The target is an MmpS family transport accessory protein from Bacteroidota, or possibly one domain of it: MKTMNLLKTGISFMTFALLLSCSKDDANSNDNASTPTDSRNVKYEVSGTATGTFDVTYITGSSSGSNAVPSALPWTKEIVAPNGFFAPTINASVFGATPGKTLTAKIYVGGVVKKEQTEIVQSNGMAIIGGLQYSLK

The starting design is a 90-residue minibinder: DASFFKGRIIFPNSPNQASLGMSVEERAKKVREAAEEVKKELGVEITVEIEGDDVVATVKAKSFKEFFEVAQKLREKTKNPFIHFAPPPQ

Predicted complex (target, then binder):
């Protein structure tokens, strides 16, 4: 009788996990009593195919924000979020651009995209991303 | 009027503004005061309205370059770089 059902190889190295987790107490120290929080490392990014006059506005602190006028894309800015409540927020615009081109904004937290938005340049030569926001936990 | 650019400059209720404890009415007063100065300096038409929790300056300019100059002056005078834009109203 031919039994090709054993081809599954479900015998793969499931035993690997047993071997690695038994010998050290390193796993012991990562269980703190609080809920997980986001990284305080924030990156804003503006990208896309549009060219023209750019305007970028973004929050850098609890009561502070900044403006950049990039000459070209992509544009990025890294900040370290202040302690306490912080909601990273970015606005991005292009003027005098070719209709059909794109403008994209992203918010990264700890290297992970948390928010993003893409807009298409309209017949009036503008694309506008308003109030792209993420609240750090 | 055939050669004008109309757009909106939005002053949102950002976390920065909320942390200052300002109502939308208080924020609108500051933007109106700034807008009056910019109108005198540049000779542009600016109308300031409250839209929900946002303050919105509608600007009639002769070009997008002049519109952008208005935006930069409003940032300076309100001490609020955190503004953004919206398409013109109908």
């Amino acid at each position: 009788m031919k039994t090709m059902n054993l081809l599954k190889t479900g015998i793969s190295f499931m035993t690997f996990a047993l071997l690695l987790s038994c010998s050290k107490d390193d796993a012991n120290s990562n269980d703190n009593a609080s809920t997980p929080t986001d990284s305080r490392n924030v990156k804003y990014e503006v990208s896309g195919t549009a060219t023209g006059t750019f305007d970028v506005t973004y929050i850098t602190g609890s009561s502070s924000g900044s403006n950049a006028v990039p000459s070209a894309l992509p544009w990025t800015k890294e900040i370290v979020a202040p302690n306490g409540f912080f909601a990273p927020t970015i606005n991005a615009s292009v003027f005098g651009a070719t209709p059909g081109k794109t403008l994209t904004a992203k918010i990264y937290v700890g290297g992970v995209v948390k928010k993003e938005q893409t807009e298409i340049v309209q017949s009036n030569g503008m694309a506008i991303i308003g109030g792209l926001q993420y609240s750090l936990k | 009027d055939a050669s004008f650019f109309k757009g909106r400059i939005i002053f949102p209720n950002s976390p920065n503004q909320a942390s200052l404890g300002m109502s939308v009415e208080e924020r609108a007063k500051k933007v109106r005061e700034a807008a009056e100065e910019v109108k005198k300096e540049l000779g542009v038409e600016i109308t300031v309205e409250i839209e929900g929790d946002d303050v919105v300056a509608t600007v009639k300019a002769k070009s997008f370059k002049e519109f952008f100059e208005v935006a930069q002056k409003l940032r300076e005078k309100t001490k609020n770089p955190f503004i953004h834009f919206a398409p013109p109203p109908q």

The site is mostly β-strand, including target residues T53 to I59, S64 to N67, N91, S93, F95, M126 and I128, plus nearby loops. All structures and binding changes here are a model's predictions, not measurements. Mutated positions always belong to the binder.

## Design 1: P15G

P15, in a loop, rests against target I59. P15G is predicted to strengthen binding greatly and becomes the working design. G15 and binder Q17 gain backbone hydrogen bonds to target G65 and S63, respectively, although binder R75 loses its bond to target T57. Glycine's flexibility and free backbone NH probably let the loop settle against the strand.

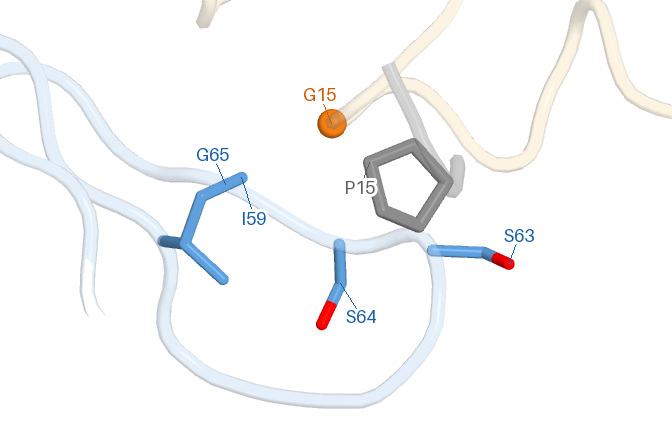
P15G near target I59, S63, S64 and G65, with the old side chain gray, the new residue orange and the target blue. The close-ups each come from a single predicted structure, whose polar contacts are dashed; a bond that most other predictions lack is treated as absent in the text.

## Design 2: F82Y+F85G

Loop residue F82 lies against target T57, Y58, I59 and G65, while strand residue F85 contacts target D55 and F95. With F82Y+F85G, the modelled association deteriorates sharply. No reliable pose emerges, and either mutation could be responsible.

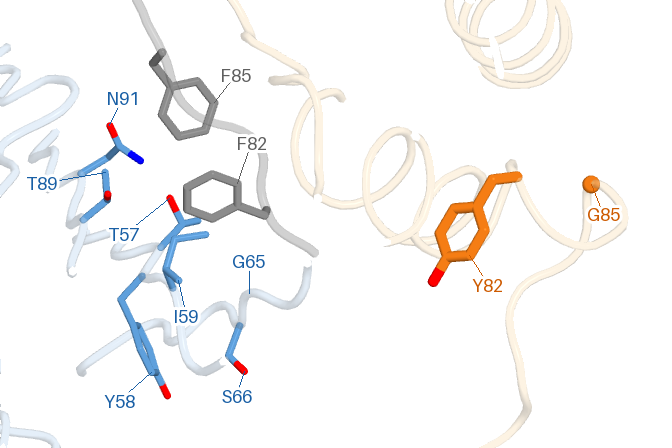
F82Y+F85G, with target T57, Y58, I59 and N91.

## Design 3: F82I

This changes only the ring lying on target T57 to I59 and G65. Predicted binding is far weaker than the working design's, with no dependable pose. Isoleucine is hydrophobic too, but its branched shape probably cannot replace a flat ring here.

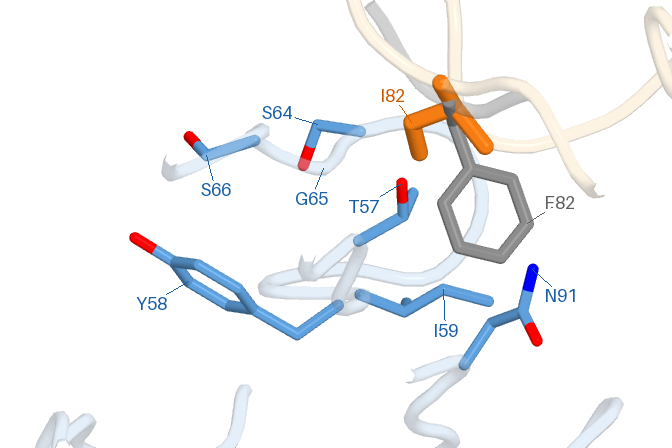
F82I beside target T57, Y58, I59 and G65.

## Design 4: F85Y

F85 sits on target D55 and F95. The variant's computed affinity comes out behind. Y85 keeps those contacts, reaches target S93 and I128, and hydrogen-bonds to D55. That bond may not repay the cost of partly burying a hydroxyl.

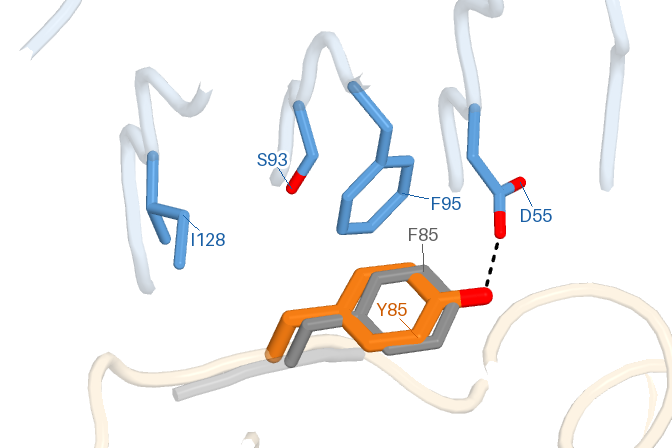
F85Y among target D55, S93, F95 and I128.

## Design 5: F82Y

Here the ring against target T57 to I59 and G65 gains a hydroxyl. F82Y is predicted to weaken binding severely, and the model cannot place the binder with confidence. The spot may have no room or partner for a polar tip. This mutation alone could account for design 2.

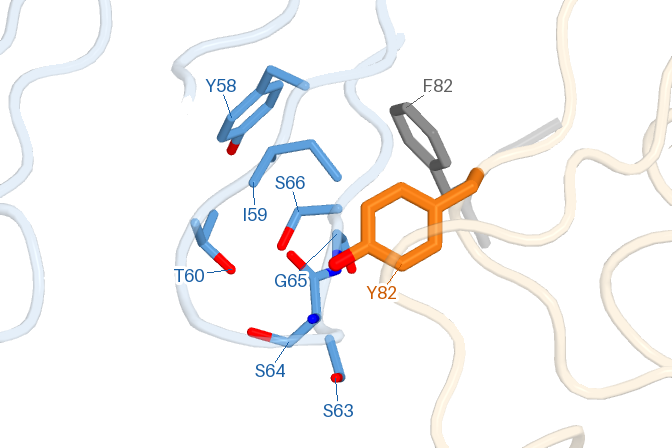
F82Y near target Y58, I59, S64 and G65.

## Design 6: R75T

R75, on the second helix, forms a salt bridge with target D55 and a hydrogen bond with target N67. With R75T, the predicted association falls off steeply, leaving no trustworthy pose. Threonine presumably lacks both the reach and the charge for these partners.

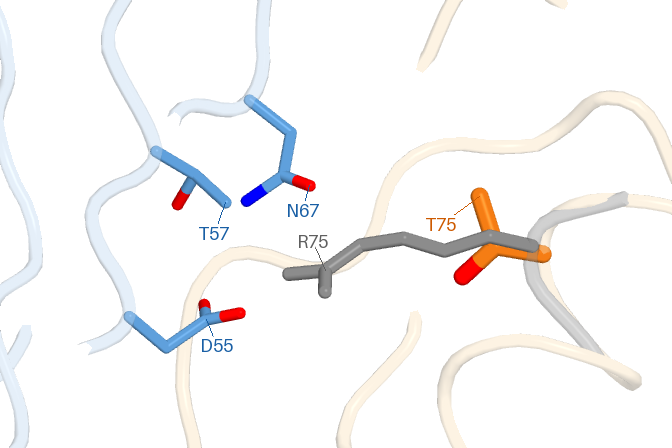
R75T with target D55, T57 and N67.

## Design 7: N16K+L20S

Both loop residues meet target S63, N16 through a backbone hydrogen bond and L20 through packing. Modelled binding is much weaker. K16 only grazes S63, S20 makes no lasting contact, and the binder shifts, losing the bond from G15 to target G65. The loop seems to lose its seating, though neither mutation can be singled out.

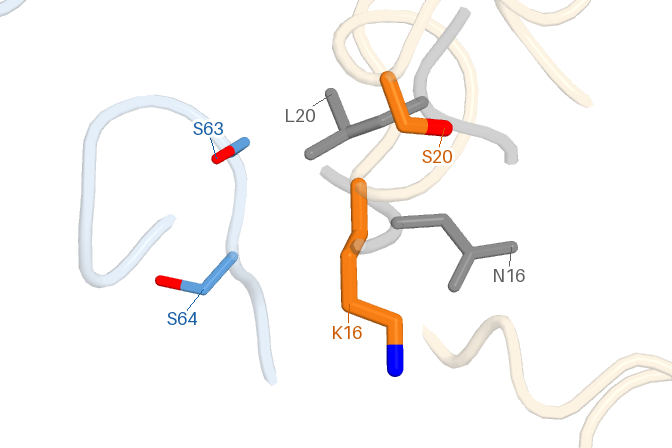
N16K+L20S next to target S63 and S64.

## Design 8: H84R

H84, on a strand, leans on target N91. The variant's predicted affinity comes out ahead, making it the working design. R84 still rests on N91. Its longer, flexible side chain may suit this polar surface, but the contacts do not explain the gain.

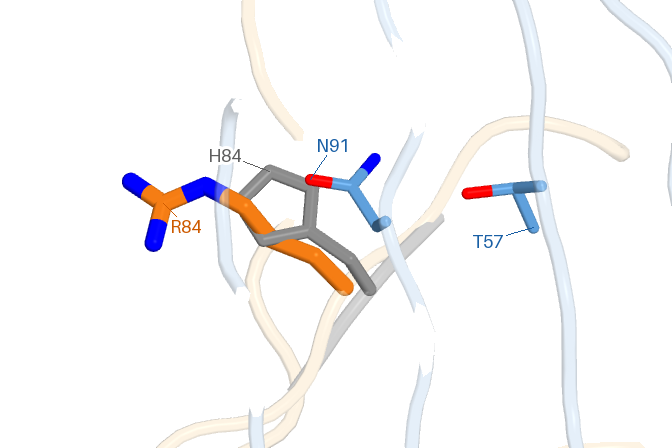
H84R near target T57 and N91.

## Design 9: F82Y

F82 still covers target T57 to I59 and G65, now with R84 nearby. F82Y is predicted to weaken binding greatly in this background too, again without a reliable pose. R84 apparently does not make the hydroxyl any easier to accommodate.

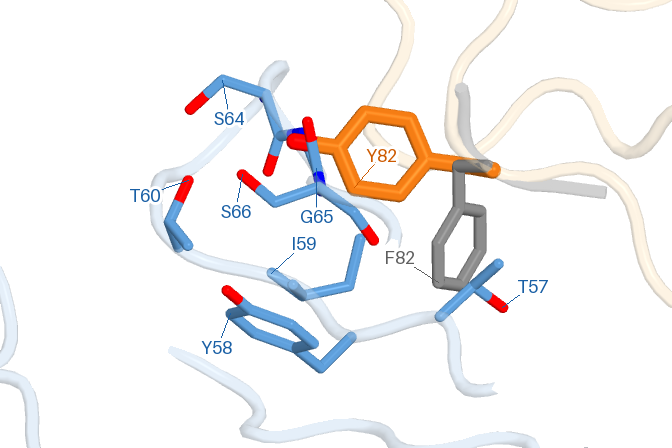
F82Y alongside target T57, Y58, I59 and G65.

## Design 10: F85M

In the working design, F85 touches target D55, F95 and I128. With F85M, the computed association worsens substantially. M85 keeps D55 and F95 but loses I128. A flexible chain probably fills this space less well than a rigid ring, which even the less damaging tyrosine retains.

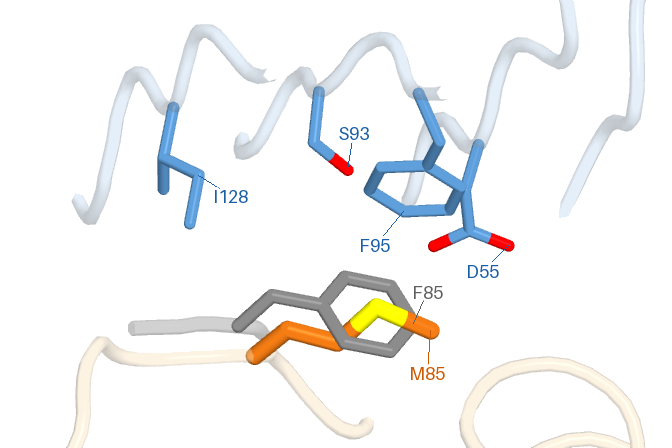
F85M amid target D55, S93, F95 and I128.

## Design 11: G15A

G15 hydrogen-bonds to target G65, backbone to backbone. Predicted binding of G15A is weaker than the working design's. A15 keeps the bond and touches target I59, while binder P81 loses contact with target S66. Even a methyl group may disturb the loop's fit.

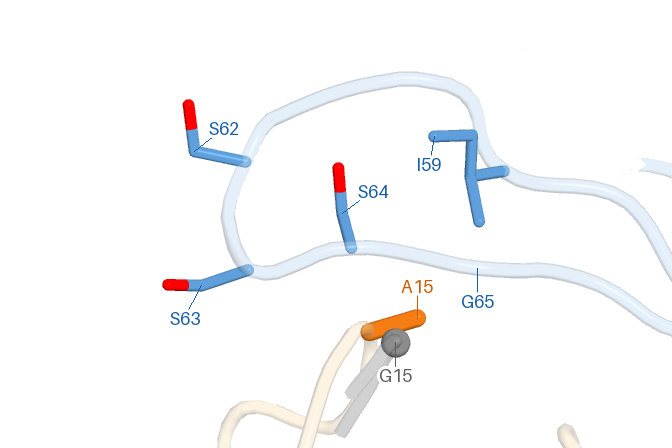
G15A by target I59, S63, S64 and G65.

## Design 12: F67W+F68L

Both helix residues contact target F95, and F68 also reaches target T53, D55 and V69. The variant's modelled affinity falls far behind, with no convincing pose. Tryptophan may crowd the patch or leucine may underfill it, and the pair cannot tell us which.

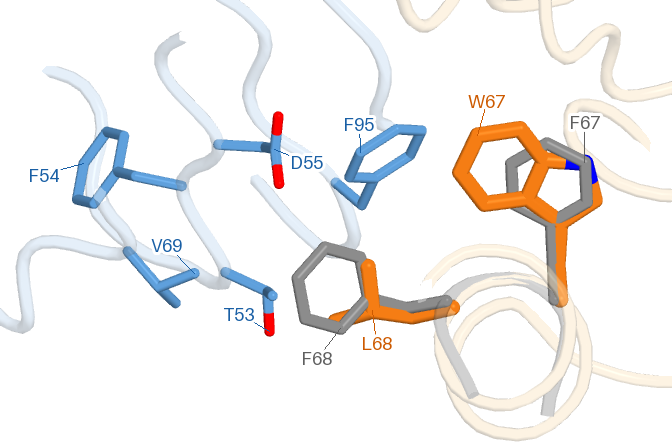
F67W+F68L with target T53, D55, V69 and F95.

## Design 13: G15Q

This puts a longer, polar side chain where G15 bonds to target G65. G15Q is predicted to weaken binding greatly. Like alanine, Q15 keeps the bond and meets target I59, so the contacts alone do not explain the drop. The trend suggests that bulk here strains the loop.

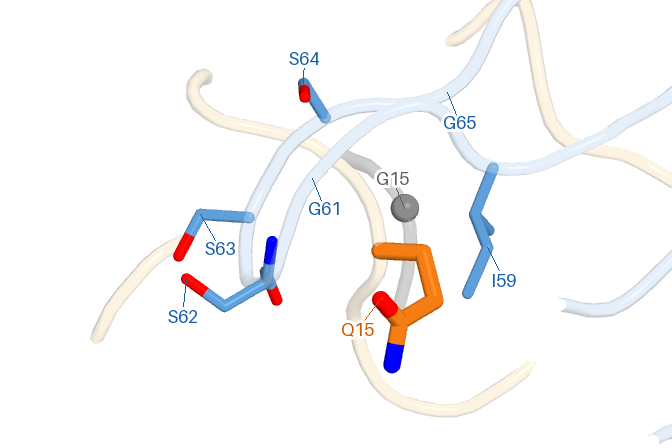
G15Q near target I59, S63, S64 and G65.

## Design 14: F64S+P81N

Helix residue F64 lies on target F95 and G96, and loop residue P81 on target S66. With F64S+P81N, the predicted association improves, and this becomes the working design. S64 only brushes its former partners, N81 skims target T57 and N67, and binder Q17 loses its bond to target S63. Relief of crowding or loop strain is possible, but the contacts give no clear reason, and neither mutation is tested alone.

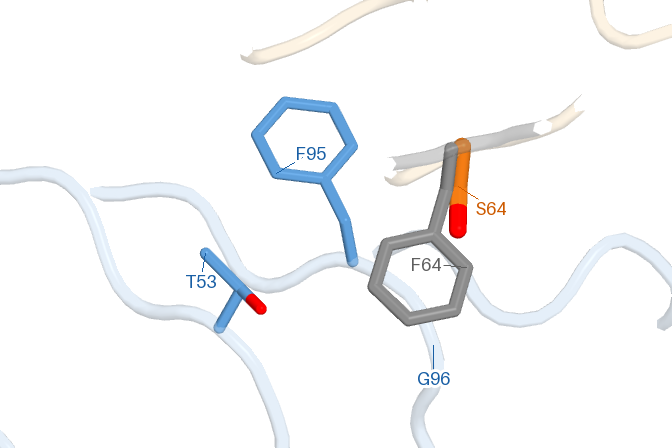
F64S beside target T53, F95 and G96.

## Design 15: F5L

F5, on the first strand, packs against target F95, N124 and M126. Computed binding of F5L is weaker. L5 keeps N124 and M126 but loses F95. Binder S64 and K65 gain contacts with target G96, which apparently do not make up for the missing aromatic contact.

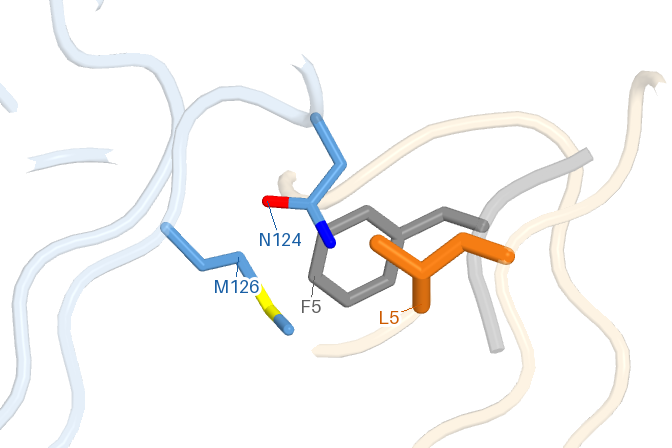
F5L against target N124 and M126.

## Design 16: F82Y+P87Y

F82 sits on target T57 to I59 and G65, while loop residue P87 hardly reaches target M126 and I128. The variant's predicted affinity comes out far behind. The binder shifts, with Y87 contacting target Q122 and M126 to I128 and Y82 finding no stable partner. F82Y is the likely cause given designs 5 and 9, so P87Y's own effect is unknown.

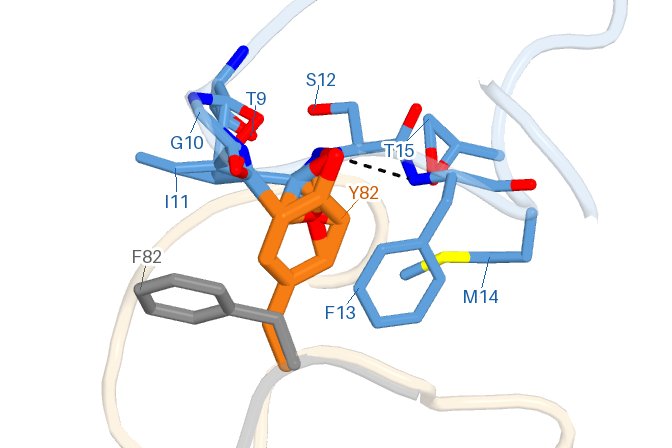
F82Y, with target residues T9 to T15.

## What the predictions favor

The best design carries P15G+F64S+H84R+P81N, has a confidently modelled interface, and is predicted to bind far better than the start: DASFFKGRIIFPNSGNQASLGMSVEERAKKVREAAEEVKKELGVEITVEIEGDDVVATVKAKSSKEFFEVAQKLREKTKNNFIRFAPPPQ

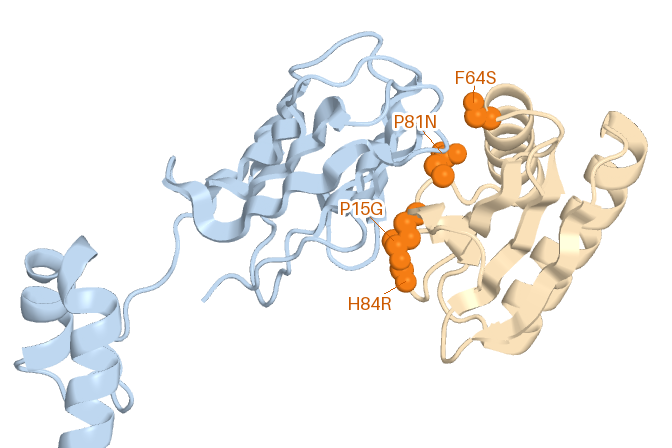
The final complex, with the target pale blue, the binder pale orange and side chains changed from the start as orange spheres.

The predictions favor phenylalanine at binder position 82, over target T57 to I59, and at 85, against target D55, F95 and I128. Binder F5, F67 and F68 also gather around target F95, though 67 and 68 are only tested together.

Among polar contacts, they favor arginine at binder 75 for the salt bridge to target D55, and arginine over histidine at 84, beside target N91 and G130. Glycine suits binder 15, where the backbone bonds to target G65. Binder I83 adds a backbone bond to target T57, but is never varied. Serine at 64 and asparagine at 81 are favored as a pair despite making little contact.

The changes to avoid are a hydroxyl on the ring at 82 or 85, a nonaromatic replacement at 5, 82 or 85, a side chain at 15, a short neutral residue at 75, and the paired changes tried at 16 and 20 or at 67 and 68. Extra contacts do not guarantee better predicted binding here, as F85Y and G15A show.